Side-chain changes in a minibinder against a DUF1857 domain-containing protein

A surface rich in alanine, glycine and aromatic rings offers few charged partners, so a binder must match its shape while satisfying exposed backbone groups. Such a site, formed by a helix, several strands and their loops, lies on the target considered here, a DUF1857 domain-containing protein from Betaproteobacteria. All structures and changes in binding described below are computational predictions, not observations.

Target sequence: MRFEHLVEVNDPDNPLAFTLEREHLWAGLMARVEDSVPFLPGMVECRILSREAGAVERLLVFGAAEVRDRASYVEAEWVCFETRRTAQHAGGSLTIRIEEPEAGRLFLRFTYETSFAEPGDDPEAVAYVDYIRAAYHAADLDTLAVIRELAMARATH

Starting sequence of the 66-residue binder: MSEEEELIEKLKKAAIYLLKKHFGDSDPEDNYDLYAFKELMKEAFEENNVSTLATLIYLFPFLIKR

The two are predicted to dock like this:
């Protein structure tokens, strides 16, 4: 099942908030690549296993569970976190893309490719998909919040 | 209060659904990582830890077999 969430980065209704630029978003996404622990509550370790141009292999630890993924990216455009399909794991991906459809209006597009089955017309399955989508939206907003905190910590006034 | 409370309720319902669907008849020896993940999800559920529960639900489909 595929999920997509488009988040406007800066709140036009709050002009006093620190304005994030593409550079801030990219630095935040790379921070998530280098160490996802601040971004994903419950993760206790994020370790780079190997590096190549435009990609890294990683080990992610959640309690006793371990997950390997591959983070690949194009500078200032997008990052993709892909979990390999194995005998133990179904696999999937998250792509986060920086979009600027109008000058000064920045968005992050979160696109998930998951193993969840489509609910069809079963009302119970549809309701649980909506609950799962709420979890994805909360995680996406948490990612933007961490990016904002990192950018604000580096800024001087 | 009510927005965060509404969110945690949705997340708990999603967690119960995923746990019942995947572990009701499953053998944990077939997927050690998913069993360990289940224990984390139960802890976050009991603690009303919104952010941790959301993250674990988010990652769940990458860890399950179809």
């Amino acid at each position: 099942m595929r999920f997509e969430h488009l988040v406007e980065v800066n709140d036009p209704d709050n002009p006093l908030a620190f304005t994030l630029e593409r550079e801030h978003l990219w630095a935040g996404l790379m921070a998530r690549v280098e160490d996802s622990v601040p971004f994903l509550p419950g993760m206790v370790e994020c370790r780079i296993l190997s590096r190549e141009a435009g990609a890294v292999e990683r080990l992610l630890v959640f309690g006793a569970a371990e997950v390997r993924d591959r983070a690949s990216y194009v500078e200032a455009e997008w990052v993709c976190f892909e979990t390999r399909r194995t005998a133990q794991h179904a696999g999937g991906s998250l792509t986060i893309r920086i979009e600027e459809p109008e000058a000064g209006r920045l968005f992050l597009r979160f696109t998930y490719e998951t193993s969840f089955a489509e609910p069809g017309d079963d009302p119970e399955a549809v309701a649980y998909v909506d609950y799962i989508r709420a979890a994805y939206h909360a995680a996406d907003l948490d990612t933007l919040a961490v990016i904002r905190e990192l950018a604000m910590a580096r800024a001087t006034h | 209060m009510s927005e965060e409370e509404e969110l945690i309720e949705k997340l708990k319902k999603a967690a119960i659904y995923l746990l019942k669907k995947h572990f009701g008849d499953s053998d944990p020896e077939d997927n050690y990582d998913l069993y360990a993940f289940k224990e984390l999800m139960k802890e976050a559920f009991e603690e009303n830890n919104v952010s941790t529960l959301a993250t674990l639900i988010y990652l769940f489909p990458f860890l399950i077999k179809r």

The binder's first helix lies against target Y128, Y131 and their neighbors, and its second meets the stretch from target F62 to E66. Its third helix and tail run from target P41, past Y136, to the region around G91. Numbered positions always belong to the binder. Each candidate is compared with the reference, the best design so far, and its mutations are carried forward only if it becomes the new reference.

The first candidate changes S to K at position 51, in the third helix, where serine rests against target P41. The mutation is predicted to be tolerated, without a gain. Lysine keeps that contact and forms a salt bridge with target D142. Exposed ion pairs often barely repay the cost of shedding water, which may apply here.

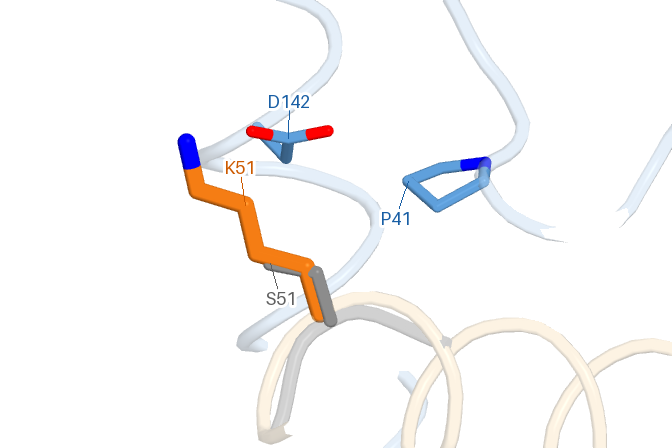
S to K at position 51 with target P41 and D142; in the close-ups the old side chain is gray, the new one orange and target residues blue. These views use one predicted model apiece and draw its polar contacts as dashes; the text goes by what most predictions agree on, which may be fewer bonds.

Further along that helix, L to V at position 59 shortens a side chain touching target F62. Predicted affinity is essentially unchanged. Valine still reaches the ring, which may be all this position needs, although the second helix loses some contacts.

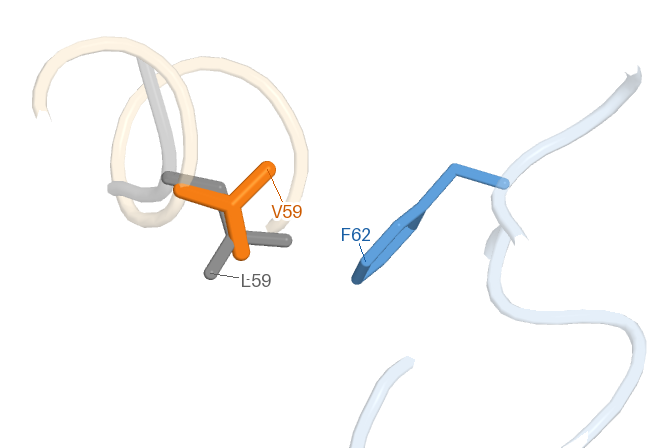
L to V at position 59 with target F62.

The next candidate combines F to M at position 37 with F to L at position 62. The former phenylalanine, in the second helix, only grazes target A65; the latter lies against target T83, G92 and S93 and shares a backbone hydrogen bond with G91. The pair outperforms the starting design in silico and becomes the reference. Methionine merely brushes target F62, while leucine contacts T83, G91 and G92 and bonds through its backbone to both A90 and G91. Leucine may let the main chain settle better, but this comparison cannot separate the mutations.

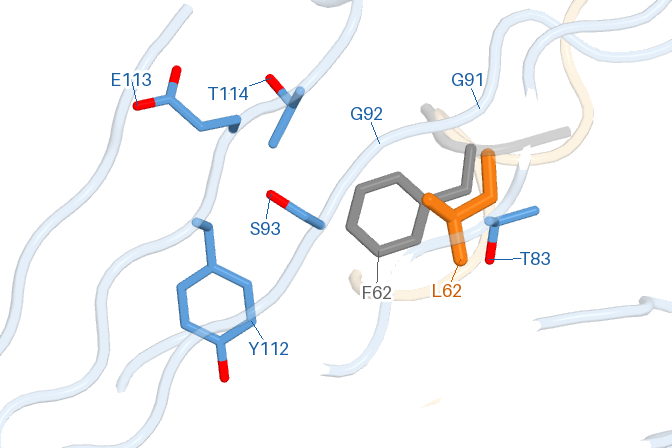
F to L at position 62 with target T83, G91, G92, S93, Y112, E113 and T114.

On this background, S to K at position 51 is tried again, with serine still touching target P41. Predicted affinity increases, and the candidate becomes the reference. Lysine contacts target P41 and D142, though without a salt bridge in this model. Reaching toward the acidic residue may help, but the contacts do not explain why the same mutation was neutral before.

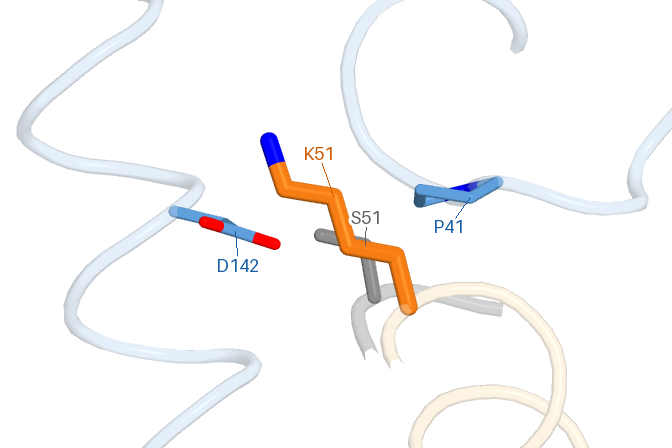
S to K at position 51 with target P41 and D142.

L to F at position 62 restores the original ring in place of the leucine against target T83, G91 and G92. This is predicted to be severely damaging. Phenylalanine keeps the backbone bond to G91 but trades T83 for T114, and binder D30 loses its hydrogen bond to target Q88. A rigid ring seems to fit poorly here, suggesting that leucine contributed to the earlier paired gain.

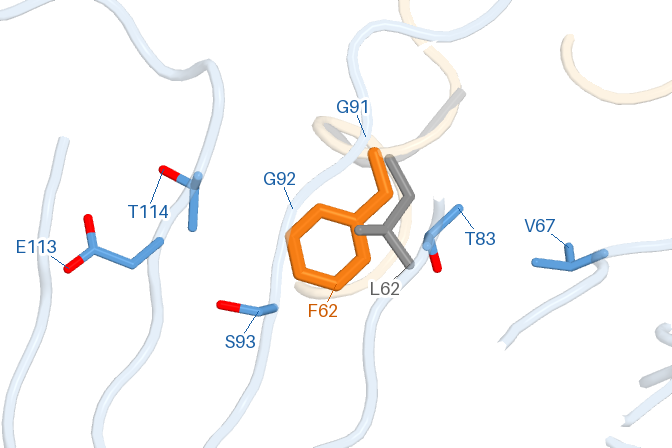
L to F at position 62 with target V67, T83, G91, G92, S93, E113 and T114.

T to L at position 55 comes together with P to L at position 61. Threonine touches target L40 and P41 and hydrogen-bonds to the P41 backbone; proline sits against target T114 and F116, with a backbone bond to S115. The candidate underperforms by a wide margin in silico. Both leucines find additional neighbors, target G42 and F62 from position 55 and Y136 from position 61, but the bond to P41 disappears. Losing either the hydroxyl or the proline's rigidity could be responsible.

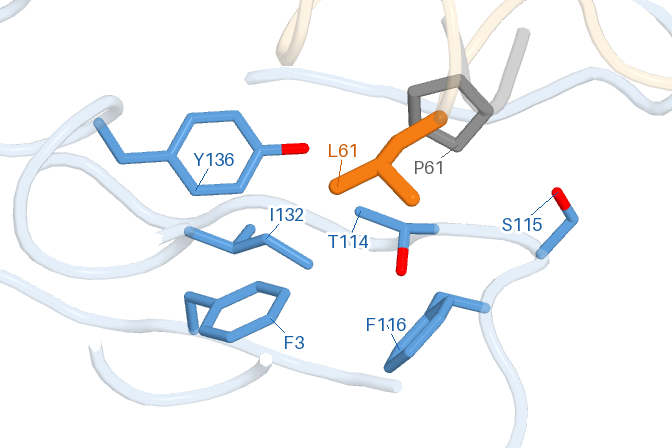
P to L at position 61 with target F3, T114, S115, F116, I132 and Y136.

Another pairing is K to S at position 51 and T to V at position 55, replacing the lysine beside target P41 and D142 and the threonine bonded to P41. Predicted affinity decreases. Serine does not reach D142, and valine, shaped like threonine but lacking its hydroxyl, touches only target L40. Since serine undoes an earlier gain, valine's share of the loss is uncertain.

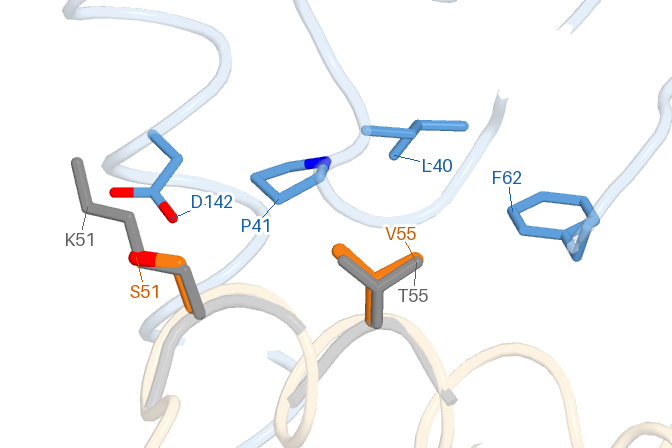
T to V at position 55 and K to S at position 51 with target L40, P41, F62 and D142.

T to V at position 52 accompanies R to W at position 66. This threonine makes only glancing contact with target P41 and G42, and the terminal arginine lies close to the like-charged target R85. Together the mutations are predicted to be strongly damaging. Valine sits more snugly against P41 and G42, while tryptophan moves to target F116 and Y128, and binder L18 loses F116. Competition with the first helix may outweigh any relief of charge repulsion, though neither mutation is tested alone.

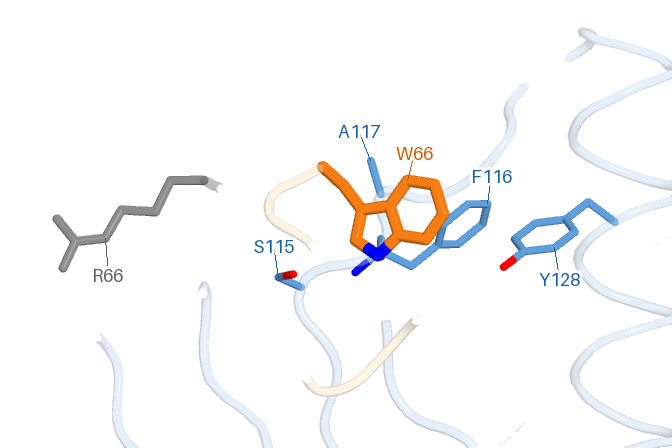
R to W at position 66 with target S115, F116, A117 and Y128, the old binder laid onto the new pose.

The following candidate has T to D at position 55 and K to R at position 65, altering the threonine bonded to target P41 and a tail lysine that skims target Q88. Predicted affinity decreases sharply. Arginine makes fuller contact with Q88, and aspartate stays beside target L40 and P41 without the hydrogen bond. A carboxylate cannot donate to a backbone carbonyl and is costly among nonpolar groups, making it the likelier, though unproven, cause.

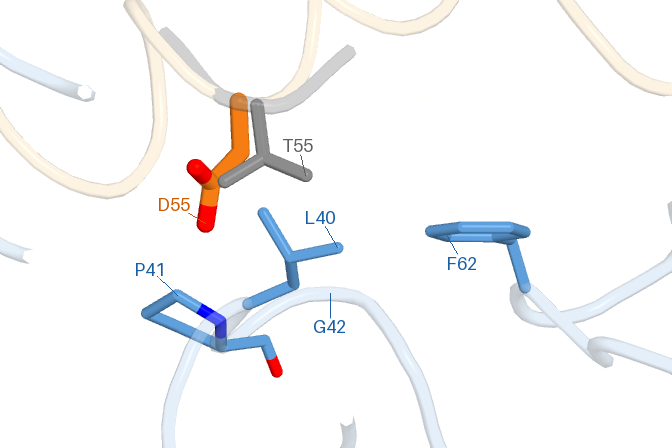
T to D at position 55 with target L40, P41, G42 and F62.

In the second helix, D to Y at position 33 replaces an aspartate that touches target E66 and H89 and hydrogen-bonds to the E66 backbone. In silico, the candidate greatly underperforms. Tyrosine lies against target A65, E66 and H89 without that bond, and the bonds from binder D30 to target Q88 and binder T55 to target P41 also vanish. The ring plausibly disturbs a polar anchor that positions the wider interface.

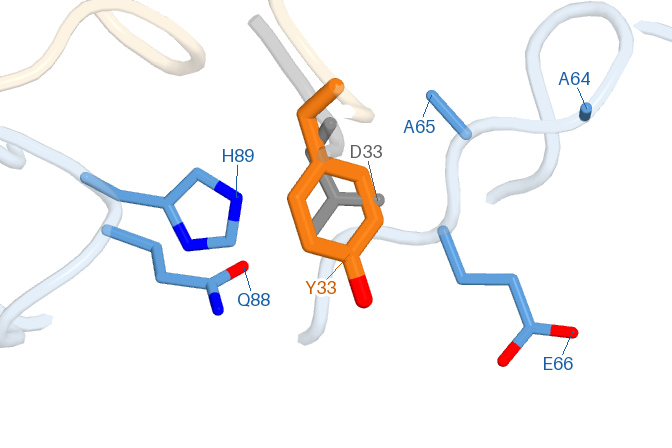
D to Y at position 33 with target A64, A65, E66, Q88 and H89.

K to R at position 51 keeps a positive charge beside target P41 and D142. The mutation is predicted to be damaging. Arginine forms a salt bridge with D142 and a hydrogen bond to the target P38 backbone, but binder T55 loses its bond to P41. Accommodating the larger guanidinium group may cost more than its new interactions return.

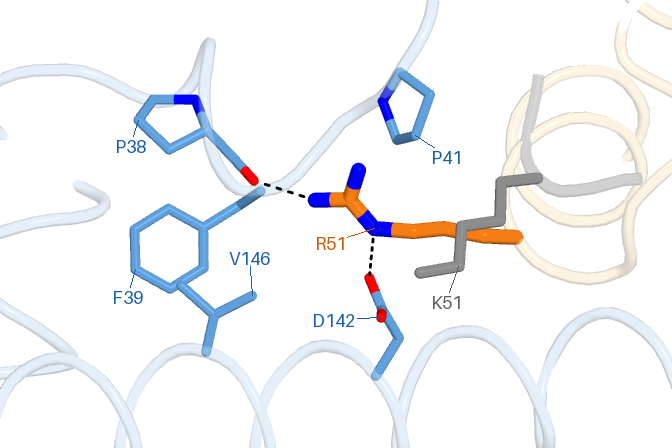
K to R at position 51 with target P38, F39, P41, D142 and V146.

I to L at position 57 moves the branch point of a side chain lying against target I132 and A135. A large decrease in predicted affinity follows. Leucine touches the same residues, while the binder's first helix shifts toward target E124 and Y128. The contacts do not readily explain so large a loss, although shape may matter in this spot.

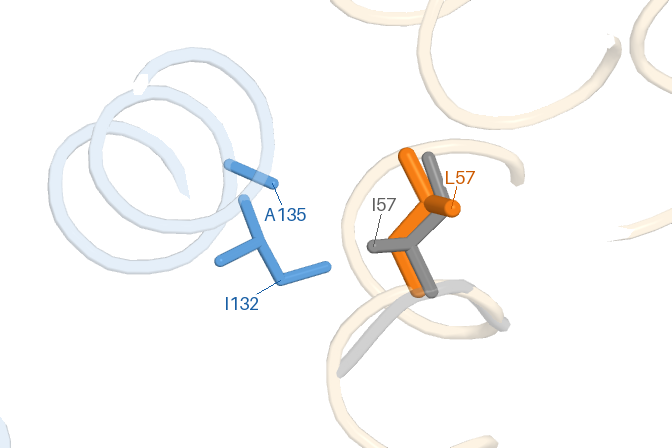
I to L at position 57 with target I132 and A135.

I to M at position 57 is then paired with L to R at position 62, changing the isoleucine on target I132 and A135 and the leucine on T83, G91 and G92. The combination is predicted to be tolerated, and the reference stands. Methionine keeps both neighbors and adds a backbone hydrogen bond with target Y136. Arginine retains leucine's contacts, forms a salt bridge with target D69 and hydrogen-bonds to T83 and the F81 backbone. Both flexible chains may adapt to their sites, or a gain from one may mask a loss from the other.

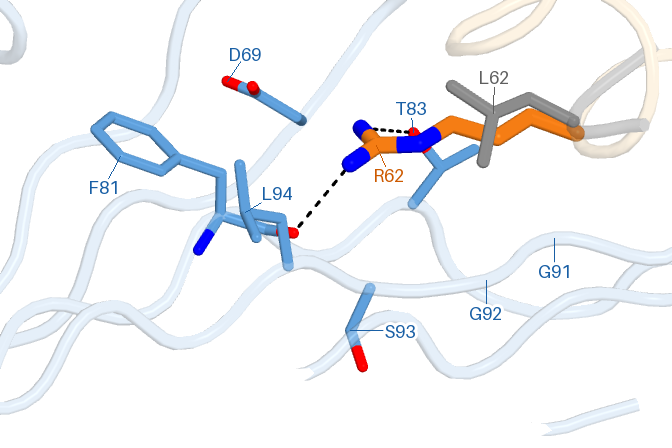
L to R at position 62 with target D69, F81, T83, G91, G92, S93 and L94.

L to V at position 62 shortens the side chain that meets target T83, G91 and G92. This candidate underperforms in silico. Valine touches target V67 and T83 but loses both glycines and the backbone bond to G91. A short chain branched next to the backbone probably cannot fill this site while preserving that bond.

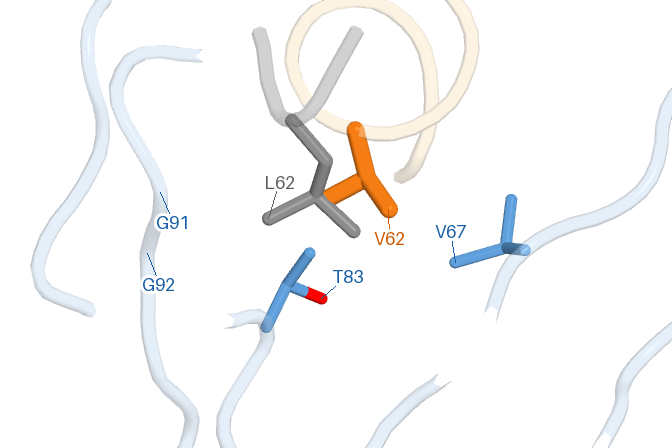
L to V at position 62 with target V67, T83, G91 and G92.

P to M at position 61 and L to Q at position 63 replace the proline against target T114, S115 and F116 and a leucine against V67 and H89. The pair is predicted to be highly damaging. Methionine contacts target F116, I132 and Y136 but gives up T114 and the bond to S115; glutamine hydrogen-bonds to H89 but leaves V67. Either loss could unsettle the end of the third helix.

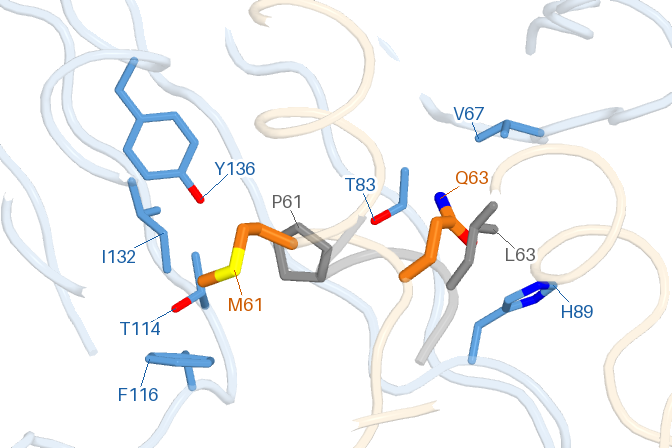
P to M at position 61 and L to Q at position 63 with target V67, T83, H89, T114, F116, I132 and Y136.

In the second helix, L to F at position 40 enlarges a residue touching target F62 and G63. Predicted affinity stays about level. The ring contacts target G42 and F62, and new contacts elsewhere, including a hydrogen bond from binder Y32 to the target A64 backbone, may offset losses along the first helix.

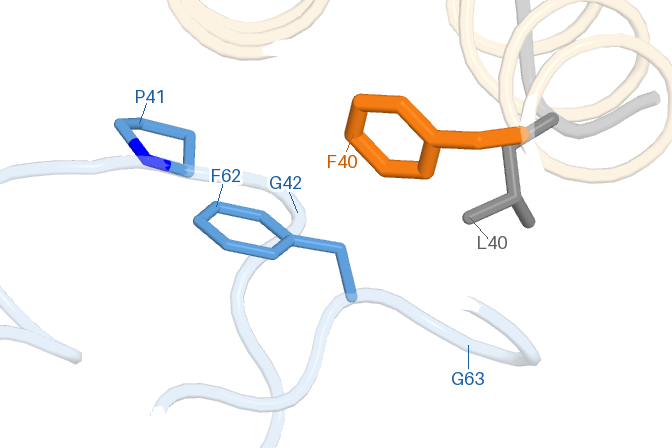
L to F at position 40 with target P41, G42, F62 and G63.

D to N at position 33 removes the charge from the aspartate beside target E66 and H89. Predicted affinity decreases steeply. Asparagine keeps the bond to the E66 backbone and adds one to H89, yet the bonds to target Q88 and P41 disappear, as they did with tyrosine. Both results suggest that the carboxylate itself matters, although the local contacts do not show why.

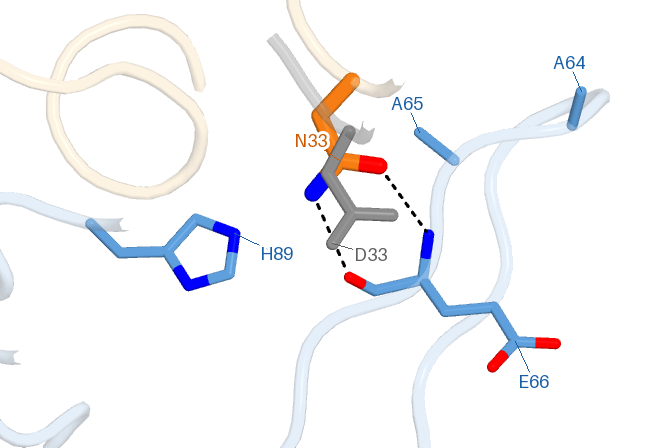
D to N at position 33 with target A64, A65, E66 and H89.

P to I at position 61 changes only the proline that touches target T114 and F116 and bonds to S115. This is predicted to be damaging. Isoleucine adds contacts with target I132 and Y136 but loses the S115 bond. Every replacement here reaches Y136 and belongs to a poorer candidate, so proline's compact, constrained ring is probably worth more than extra bulk.

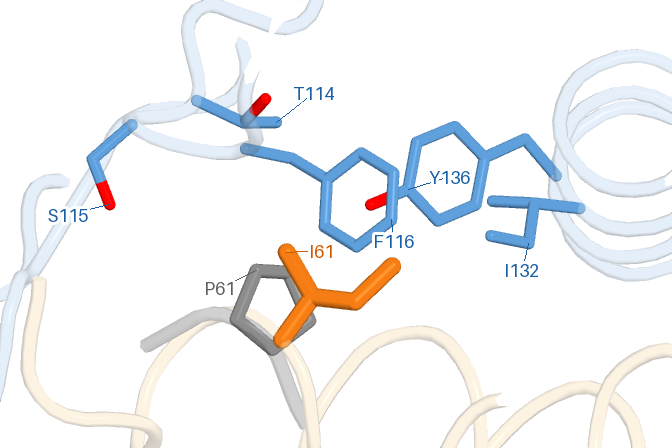
P to I at position 61 with target T114, S115, F116, I132 and Y136.

Y to I at position 58 replaces a tyrosine that touches target L40, Y112 and Y136 and hydrogen-bonds to R32 and, through its backbone, to Y136. The mutation is predicted to be advantageous and gives the new reference. Isoleucine contacts only target A135 and Y136, with neither hydrogen bond. Contacts alone do not explain the gain; perhaps the tyrosine was crowded, or its hydroxyl costly to bury.

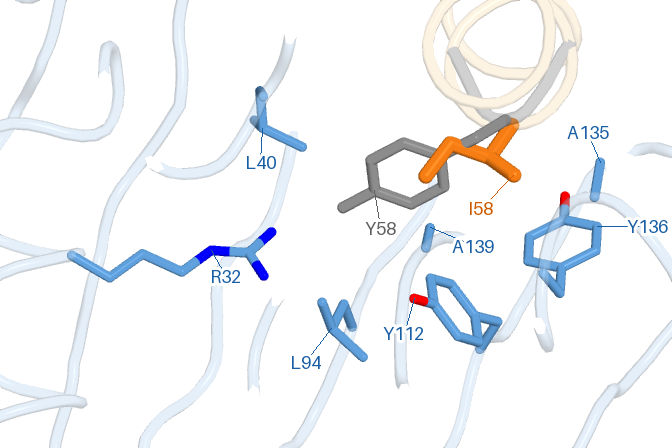
Y to I at position 58 with target R32, L40, L94, Y112, A135, Y136 and A139.

That design is the best overall and far outperforms the start in silico. It carries F to M at position 37, S to K at 51, Y to I at 58 and F to L at 62. Its interface is modelled with confidence and includes a salt bridge between binder K51 and target D142.

Final sequence: MSEEEELIEKLKKAAIYLLKKHFGDSDPEDNYDLYAMKELMKEAFEENNVKTLATLIILFPLLIKR

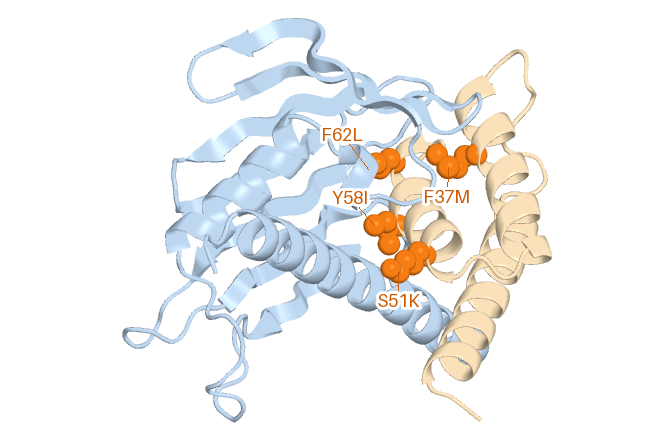
The final complex, with the target pale blue, the binder pale orange and side chains that differ from the start as orange spheres.

For this target, the predictions favor a closely fitted aliphatic core on the third helix: isoleucine at positions 57 and 58 against target I132, A135 and Y136, proline at 61 against T114 and F116, and leucine at 62 against T83, G91 and G92. Around it they favor aspartate at position 33 beside target E66 and H89, and lysine at 51 near D142. Threonine at 55, bonded to target P41, and leucine at 63 also appear worth keeping, though they were changed only in pairs. The first helix, never mutated, covers the target from Y128 to A135, while positions 40 and 59 accept the other nonpolar residues tried.

The predictions disfavor the original aromatic rings at positions 58 and 62, valine at 62, leucine at 57, arginine at 51, and the replacements tried for the aspartate at 33 and the proline at 61. Extra contacts and salt bridges are unreliable guides to predicted affinity here, where side-chain fit and hydrogen bonds to the target's loops appear to matter more.